Researcher: The surface in question is a patch of helices and loops near the N-terminus of YhcF, a bacterial DNA-binding transcriptional regulator of the GntR family. A 124-residue nanobody is designed to cover it.

The target sequence is MKIEFDEKRPIYLQIMKAIKQEIATANLKKGDKLPSVREMAEILKVNPNTVQRAYQELEREQITYTQRGMGTFITNDVQKLKSLKKEMAIELVTFFVNEIKNLGFKTEEIIEIVKESLEREVK

The starting nanobody is QVKLEESGGGSVQTGGSLRLTCAASGRALSRYNMGWFRQAPGKEREFVSGILSTGSPIGYADSVKGRFTISRDNAKNTVDLQMNSLKPEDTAIYYCAAISLLTVSFSPESFRYWGQGTQVTVSS

Co-folded model of the target and the binder:
């Protein structure tokens, strides 16, 4: 089990993020069935009510859908799934930019920091 | 990426037993739900058994219930299929496969990572 939750942040949001990340990396595909609320709670070692809330929010965002008596599935809307990866990247970049500007870095400095960091990852 | 390798196949007479082992490398199996599938000559690959990352079995094909037992050992990075009371109808290539622990879609089309398979032959 490699999913560790930050107890200082809502667990259901972290469950949603984990599912979205698996979609973005194509480890979950359109039409795939999610575990039941009870099964997912066992897998993640979290309260079933927390899983239920995460599933409700994913469905509200149209990332999943529920078929009565059959369970919850990843949407078949391919364009929704493609846009999800981009939306997640934009959220990360927005958070990073806001945080590093608060440290007083200018745009060119930020670009250089990112470039150096990416080069260390590759090298 | 996880790499899977099956072992333990072979020839056995009706009523015999075999134990298949799927060993993983590259990534820990605790990150995956696992399945065993089989493919007989001229037939489509079919689900045999599945197991959650927690070690709880998800299910067995009706044709193997009561005879086959799936188990996993995350510390050894293996998944086993104990096959008892084997029948000629169990003759097939057996594959282990891995899927995200966040799905229970146990059709062959849903699984991302596959082993090369091991032959099981059950003679009359």
């Amino acid at each position: 089990m490699k999913i560790e939750f930050d107890e200082k942040r809502p667990i259901y949001l972290q469950i949603m993020k984990a599912i979205k990340q698996e979609i973005a990396t194509a480890n979950l595909k359109k039409g795939d069935k999610l575990p039941s609320v009870r099964e997912m709670a066992e897998i993640l070692k979290v309260n079933p009510n927390t899983v239920q809330r995460a599933y409700q929010e994913l469905e509200r965002e149209q990332i999943t859908y529920t078929q009565r008596g059959m369970g919850t599935f990843i949407t078949n809307d391919v364009q929704k799934l493609k846009s999800l990866k981009k939306e997640m990247a934009i959220e990360l970049v927005t958070f990073f930019v806001n945080e590093i500007k608060n440290l007083g870095f200018k745009t060119e400095e930020i670009i250089e920091i990112v470039k150096e960091s990416l080069e260390r990852e590759v090298k | 990426q996880v790499k899977l390798e099956e072992s333990g196949g072979g020839s056995v007479q009706t009523g015999g037993s075999l134990r298949l082992t799927c060993a993983a490398s590259g990534r820990a199996l605790s990150r995956y739900n696992m399945g065993w599938f089989r493919q007989a000559p001229g037939k489509e690959r079919e689900f045999v058994s599945g197991i959650l990352s927690t070690g709880s079995p998800i299910g067995y094909a009706d044709s193997v219930k009561g005879r086959f037992t799936i188990s996993r050992d995350n510390a050894k990075n293996t998944v086993d299929l104990q096959m008892n009371s084997l029948k000629p109808e169990d003759t097939a290539i057996y594959y282990c496969a891995a899927i995200s622990l966040l799905t229970v879609s146990f059709s062959p089309e849903s699984f991302r990572y596959w082993g090369q398979g091991t032959q099981v032959t059950v003679s009359s």

How do they meet?

Modeller: Every structure and binding outcome here is a computed prediction, not a measurement. Numbering runs sequentially along each chain, without an antibody scheme. The nanobody's CDR3 loop lies across target Ala18, Ile19, Glu22 and Met40, then follows the target loop from Asn27 to Pro35. CDR2 meets target Glu42 and Ile43, and CDR1 reaches the target's N-terminus.

Researcher: Each trial makes a swap in the incumbent, the best nanobody so far. Is it true that R31D, in CDR1, would leave binding unaffected?

Modeller: No, predicted binding rises, and this variant becomes the incumbent. Binder Arg31 rests against target Lys2, while Asp31 touches both Met1 and Lys2. Binder Leu52 also gains contact with target Glu39. A negative side chain plausibly suits the neighbouring lysine better than a positive one.

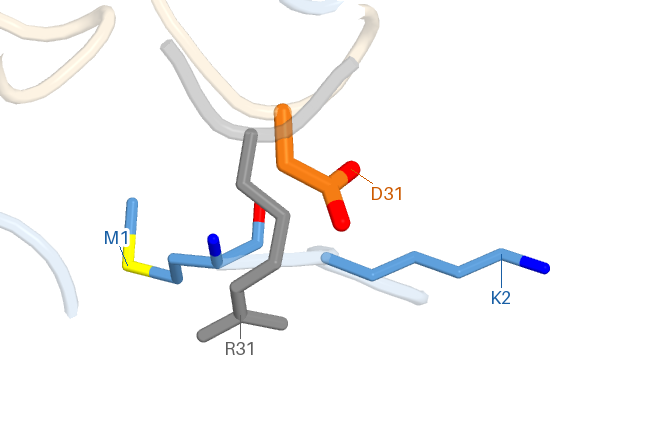
R31D beside target Met1 and Lys2, with the old side chain in gray, the new one in orange and target residues in blue. In every panel, a dashed line is a polar contact in that particular model; a bond that most other predictions lack is treated as absent in the text.

Researcher: Pick the right word for binding with S110L, in CDR3: stronger or weaker?

Modeller: Weaker, and by a wide predicted margin. Binder Ser110 hydrogen-bonds to target Asp32, and with leucine the nanobody has no reliable placement. Leucine's side chain cannot make that bond and probably puts hydrocarbon against a charged group.

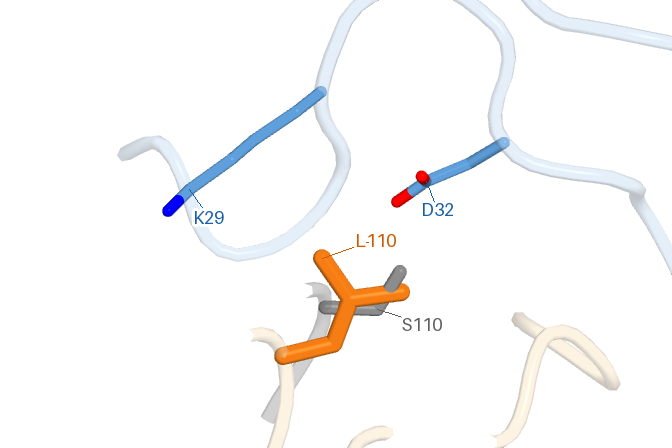
S110L with target Lys29 and Asp32.

Researcher: Does L52N, in CDR2, favour binding or disfavour it?

Modeller: It strongly disfavours it in the prediction. Binder Leu52 lies against target Glu39, whereas the asparagine variant has no dependable pose. Leucine may cover the hydrocarbon stretch of that glutamate, or support its own loop, in a way the polar amide cannot.

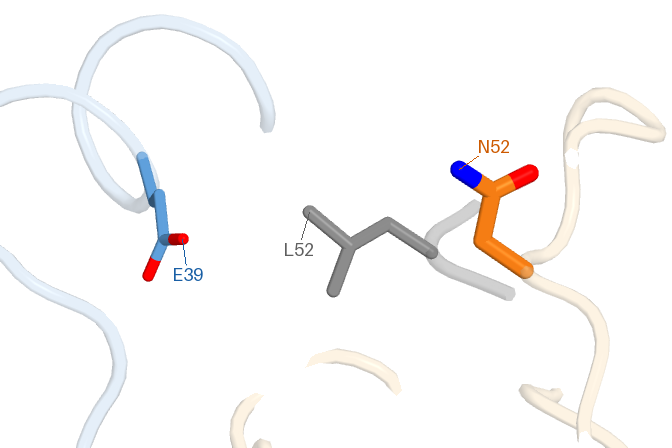
L52N with target Glu39.

Researcher: Would S100D, in CDR3, leave binding unaffected?

Modeller: No, modelled binding drops sharply. Binder Ser100 hydrogen-bonds to target Glu22, and with aspartate the complex becomes uncertain. The likely trouble is that a hydrogen-bond donor gives way to a negative charge facing another negative charge.

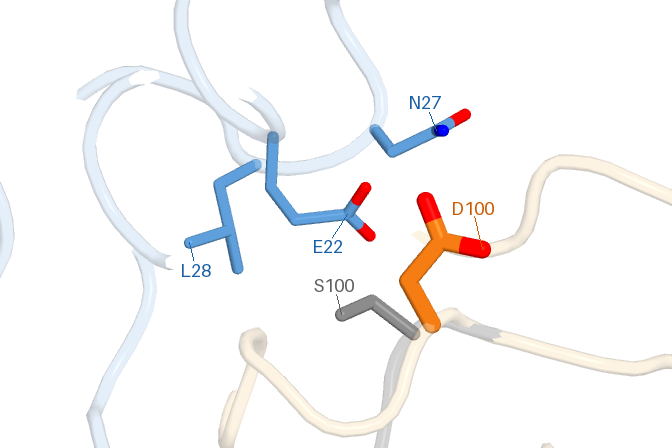
S100D laid onto the incumbent's pose, with target Glu22, Asn27 and Leu28.

Researcher: Is binding stronger or weaker with S105R, also in CDR3?

Modeller: Much weaker, as predicted. Binder Ser105 sits against target Asp32 and hydrogen-bonds to the backbone of Lys33. The arginine variant cannot be placed with confidence. Although its charge complements the aspartate, arginine is probably too long for a position so close to the target's backbone.

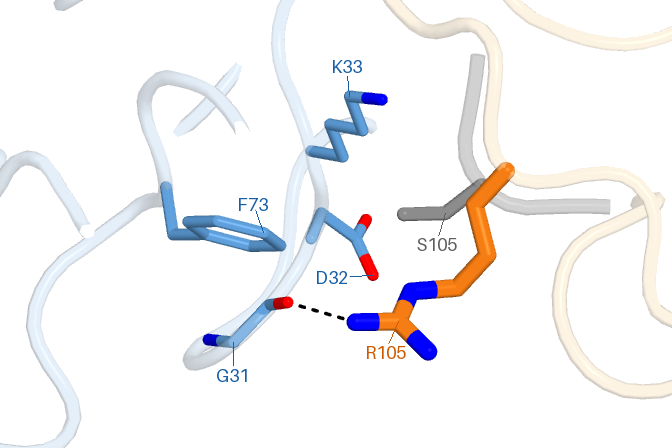
S105R with target Gly31, Asp32, Lys33 and Phe73.

Researcher: Does T103L, in the same loop, favour binding or disfavour it?

Modeller: It heavily disfavours predicted binding. Binder Thr103 touches target Leu28 and hydrogen-bonds to the backbone of Lys33, while leucine yields no trustworthy pose. Despite its hydrophobic neighbour, this position seems to need a side chain that is compact, able to hydrogen-bond, or both.

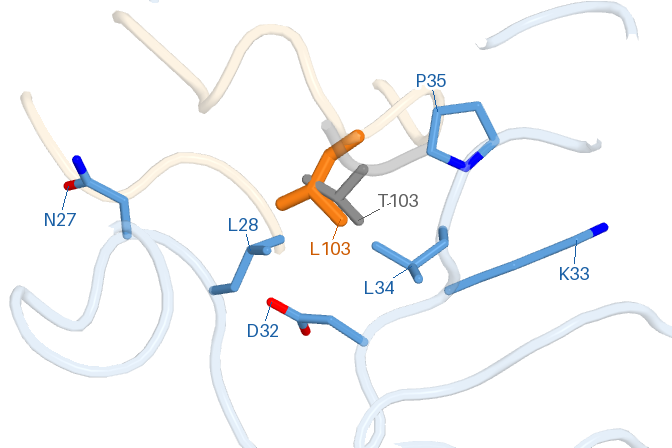
T103L with target Asn27, Leu28 and Asp32 through Pro35.

Researcher: Is it true that V104L, next along CDR3, would leave binding unaffected?

Modeller: No, computed binding falls steeply. Binder Val104 makes a backbone-to-backbone hydrogen bond with target Lys33 and nestles against Lys33 and Pro35. No convincing arrangement emerges with leucine. Valine's short, beta-branched shape favours an extended backbone, so it may hold that pairing where an equally hydrophobic but longer residue does not.

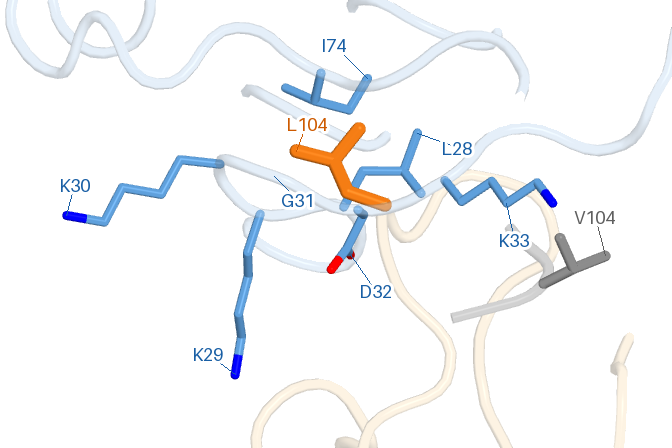
V104L laid onto the incumbent's pose, with target Leu28 through Lys33 and Ile74.

Researcher: Which word fits binding with S53K, in CDR2: stronger or weaker?

Modeller: Weaker, with a large predicted loss. Binder Ser53 only grazes target Ile43, yet the lysine variant has no reliable pose. So faint a contact does not explain the result, though there may be too little room for a long, charged side chain.

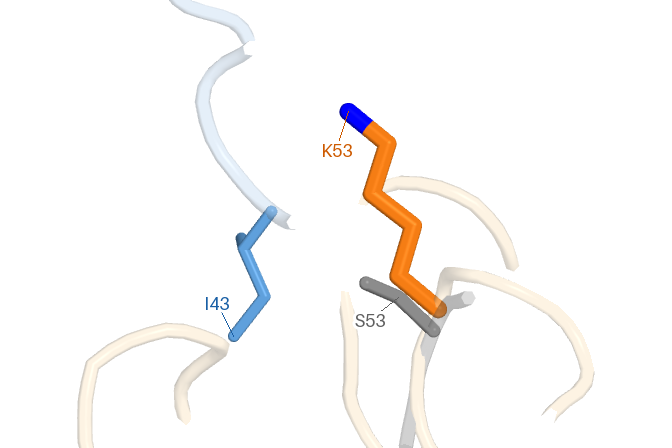
S53K with target Ile43.

Researcher: Does R112S, in CDR3, favour binding or disfavour it?

Modeller: Neither, it seems: predicted binding is about level, so the incumbent stays. In it, binder Arg112 touches target Ala26 but lies near the like-charged Lys29. Ser112 just brushes target Asn27 and Lys29, and binder Glu109 loses its backbone hydrogen bond to that lysine. Relief from repulsion may offset the lost contacts.

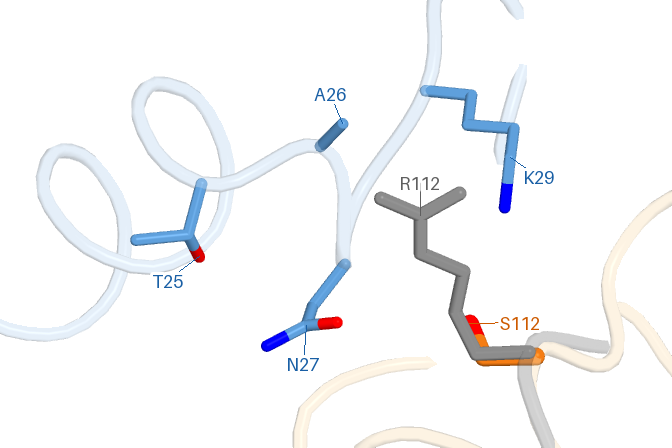
R112S with target Thr25, Ala26, Asn27 and Lys29.

Researcher: Would T103N leave binding unaffected?

Modeller: No, predicted binding rises greatly, and T103N joins R31D in the incumbent. Binder Asn103 keeps threonine's contact with target Leu28, but exchanges the hydrogen bond to the Lys33 backbone for bonds to Asp32 and the backbone of Asn27. Binder Val104 also gains contact with target Leu34. The amide appears to bridge the target loop, which leucine, though similar in size, cannot do.

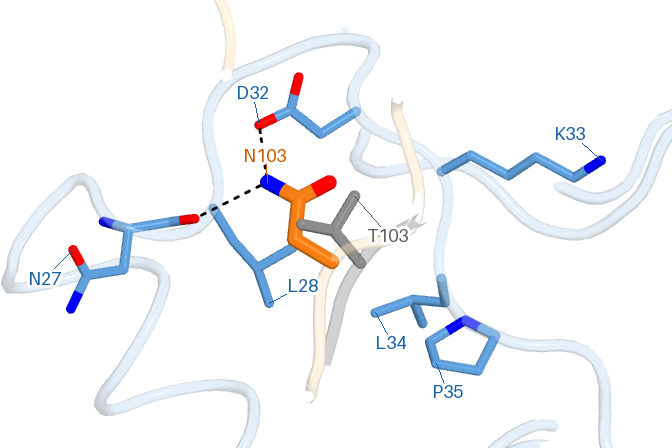
T103N with target Asn27, Leu28 and Asp32 through Pro35.

Researcher: Stronger or weaker binding with V104E?

Modeller: Far weaker in the prediction. Binder Glu104 keeps the backbone bond to target Lys33 and the contact with Pro35, but loses valine's packing against Lys33 and Leu34 and comes near target Glu39. Binder Asp31 gains a hydrogen bond to the backbone of target Met1, while binder Leu52 and Thr54 lose their hold on target Glu39, Glu42 and Ile43. Repulsion between the glutamates may push CDR2 off that helix.

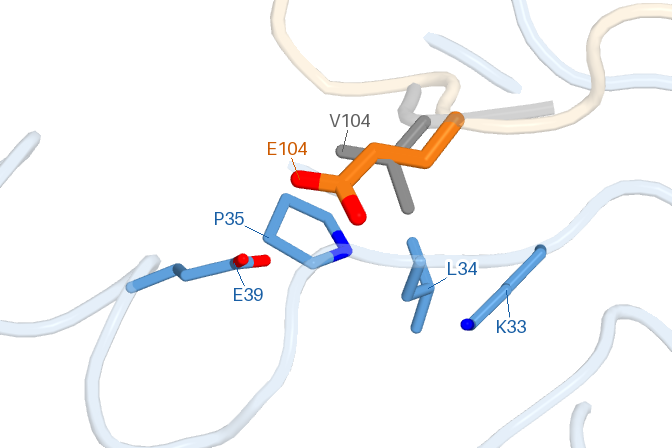
V104E with target Lys33, Leu34, Pro35 and Glu39.

Researcher: Does S100I favour binding or disfavour it?

Modeller: It disfavours modelled binding. Binder Ile100 leans on target Glu22 and Asn27 but lacks serine's hydrogen bond to Glu22. Binder Leu102 loses contact with target Met1 and Glu22, and binder Arg112 loses a bond to the backbone of target Thr25. Together with S100D, this suggests that a small, neutral donor fits best.

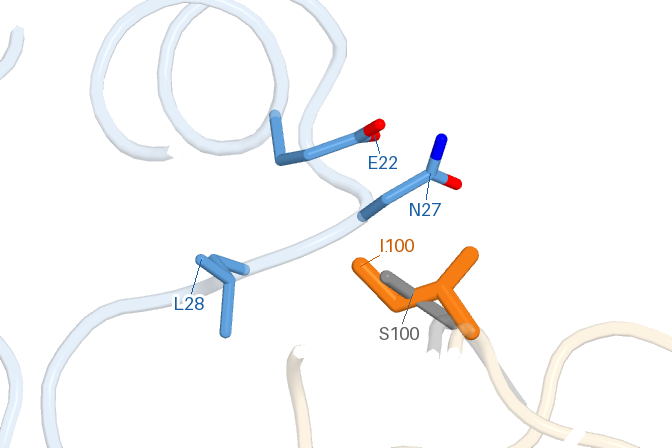
S100I with target Glu22, Asn27 and Leu28.

Researcher: Is it true that L102S, in CDR3, would leave binding unaffected?

Modeller: No, binding is expected to drop a long way. Binder Leu102 sits among target Met1, Ile3, Ala18, Ile19, Glu22 and Met40, and with serine the nanobody's position is unresolved. A small polar group presumably leaves this largely hydrophobic pocket unfilled.

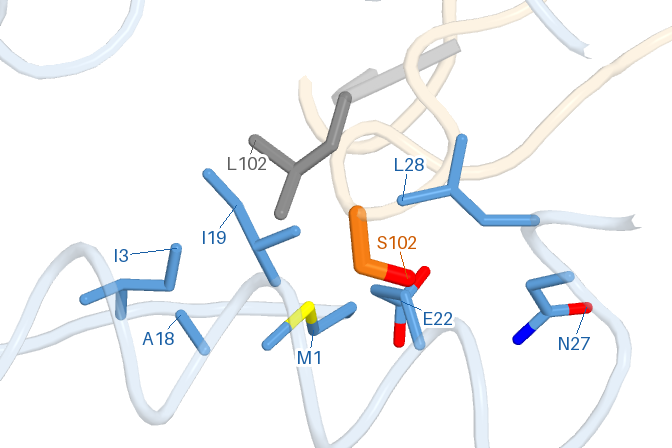
L102S laid onto the incumbent's pose, with target residues including Met1, Ile3, Ala18, Ile19 and Glu22.

Researcher: Pick the word for binding with F111Y, in CDR3: stronger or weaker?

Modeller: Stronger in the prediction, so the incumbent takes on F111Y. Neither Phe111 nor Tyr111 of the binder touches the target steadily. Elsewhere, binder Thr54 and Ser56 gain hydrogen bonds to target Glu42, and binder Ser105 gains one to target Asp32. The added hydroxyl may adjust how the loops sit, but the contacts do not show how.

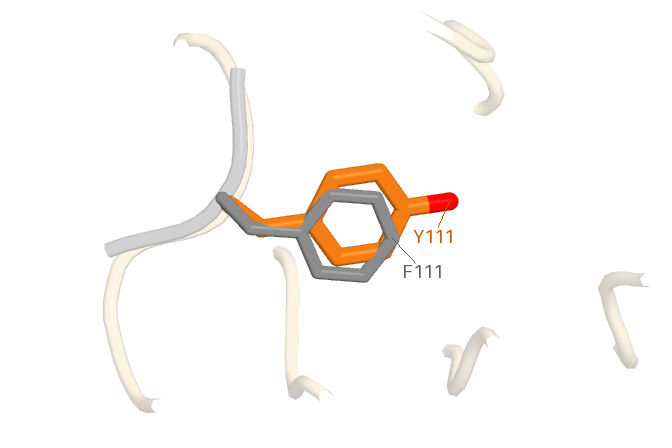
F111Y, with no target residue close enough to be drawn.

Researcher: Does S56D, in CDR2, favour binding or disfavour it?

Modeller: Neither, it seems; computed binding is similar, and the incumbent keeps serine. Binder Ser56 hydrogen-bonds to target Glu42, whereas Asp56 puts a like charge beside it. Binder Thr54 also loses its bond to Glu42, and binder Asp31 its backbone bond with target Met1. These losses do not explain a level result, unless those bonds contribute little.

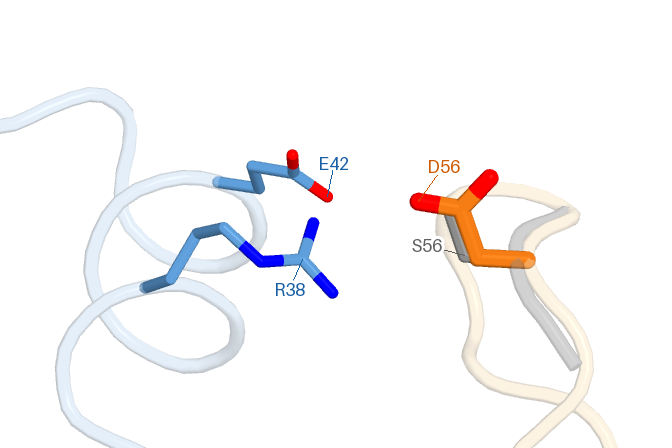
S56D with target Arg38 and Glu42.

Researcher: Would L102F leave binding unaffected?

Modeller: Yes, predicted binding is essentially unaffected, and leucine stays. Like leucine, binder Phe102 touches target Ala18, Ile19, Glu22 and Met40, but it exchanges Met1 for Ile3, Leu28 and Leu44. Binder Thr54 and Ser56 lose their hydrogen bonds to target Glu42. Set beside L102S, this suggests the pocket needs hydrophobic bulk but accepts different shapes.

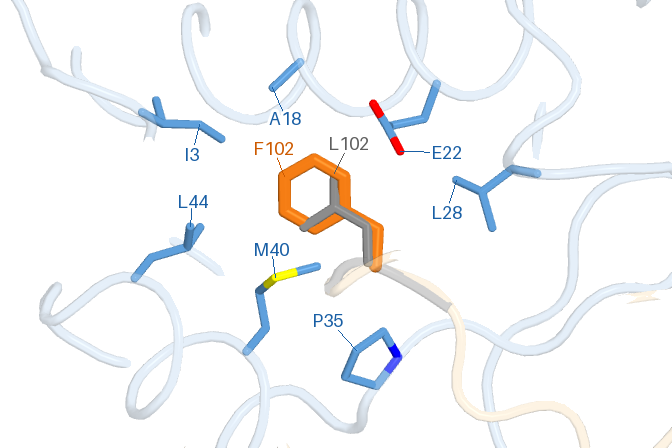
L102F with target Ile3, Ala18, Glu22, Leu28, Pro35, Met40 and Leu44.

Researcher: Which design is best overall?

Modeller: The one carrying R31D, T103N and F111Y. Its predicted binding is far better than the starting nanobody's, and its interface is modelled with confidence.

Its sequence is QVKLEESGGGSVQTGGSLRLTCAASGRALSDYNMGWFRQAPGKEREFVSGILSTGSPIGYADSVKGRFTISRDNAKNTVDLQMNSLKPEDTAIYYCAAISLLNVSFSPESYRYWGQGTQVTVSS

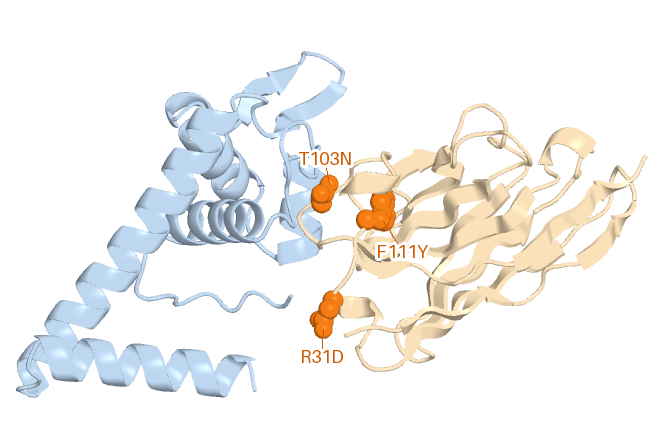
The whole final complex, with the target in pale blue, the binder in pale orange and the side chains changed by R31D, T103N and F111Y as orange spheres.

Researcher: What does this target want from a binder?

Modeller: The predictions favour an interface carried by CDR3, with a hydrophobic anchor among compact hydrogen-bonding residues. Binder position 102 needs a bulky nonpolar side chain, leucine or phenylalanine, against target Ala18, Ile19 and Met40. Binder Val104 suits the backbone pairing with target Lys33. Binder Ser100 supplies a hydroxyl to target Glu22, and binder Asn103, Ser105 and Ser110 all bond to target Asp32, with the asparagine also reaching the Asn27 backbone.

Around that core, they favour a binder with aspartate at 31 near the target's N-terminus, leucine at 52, a small serine at 53 and tyrosine at 111, whose benefit appears indirect. Binder positions 56 and 112 each tolerate the swap tried.

They argue against replacing the binder's polar residues at 100, 103 or 110 with hydrophobic ones, making 52 or 102 polar, putting long basic side chains at 53 or 105, or enlarging 104 even to leucine. Acids are also disfavoured at binder positions 100 and 104, which face the target's Glu22 and Glu39.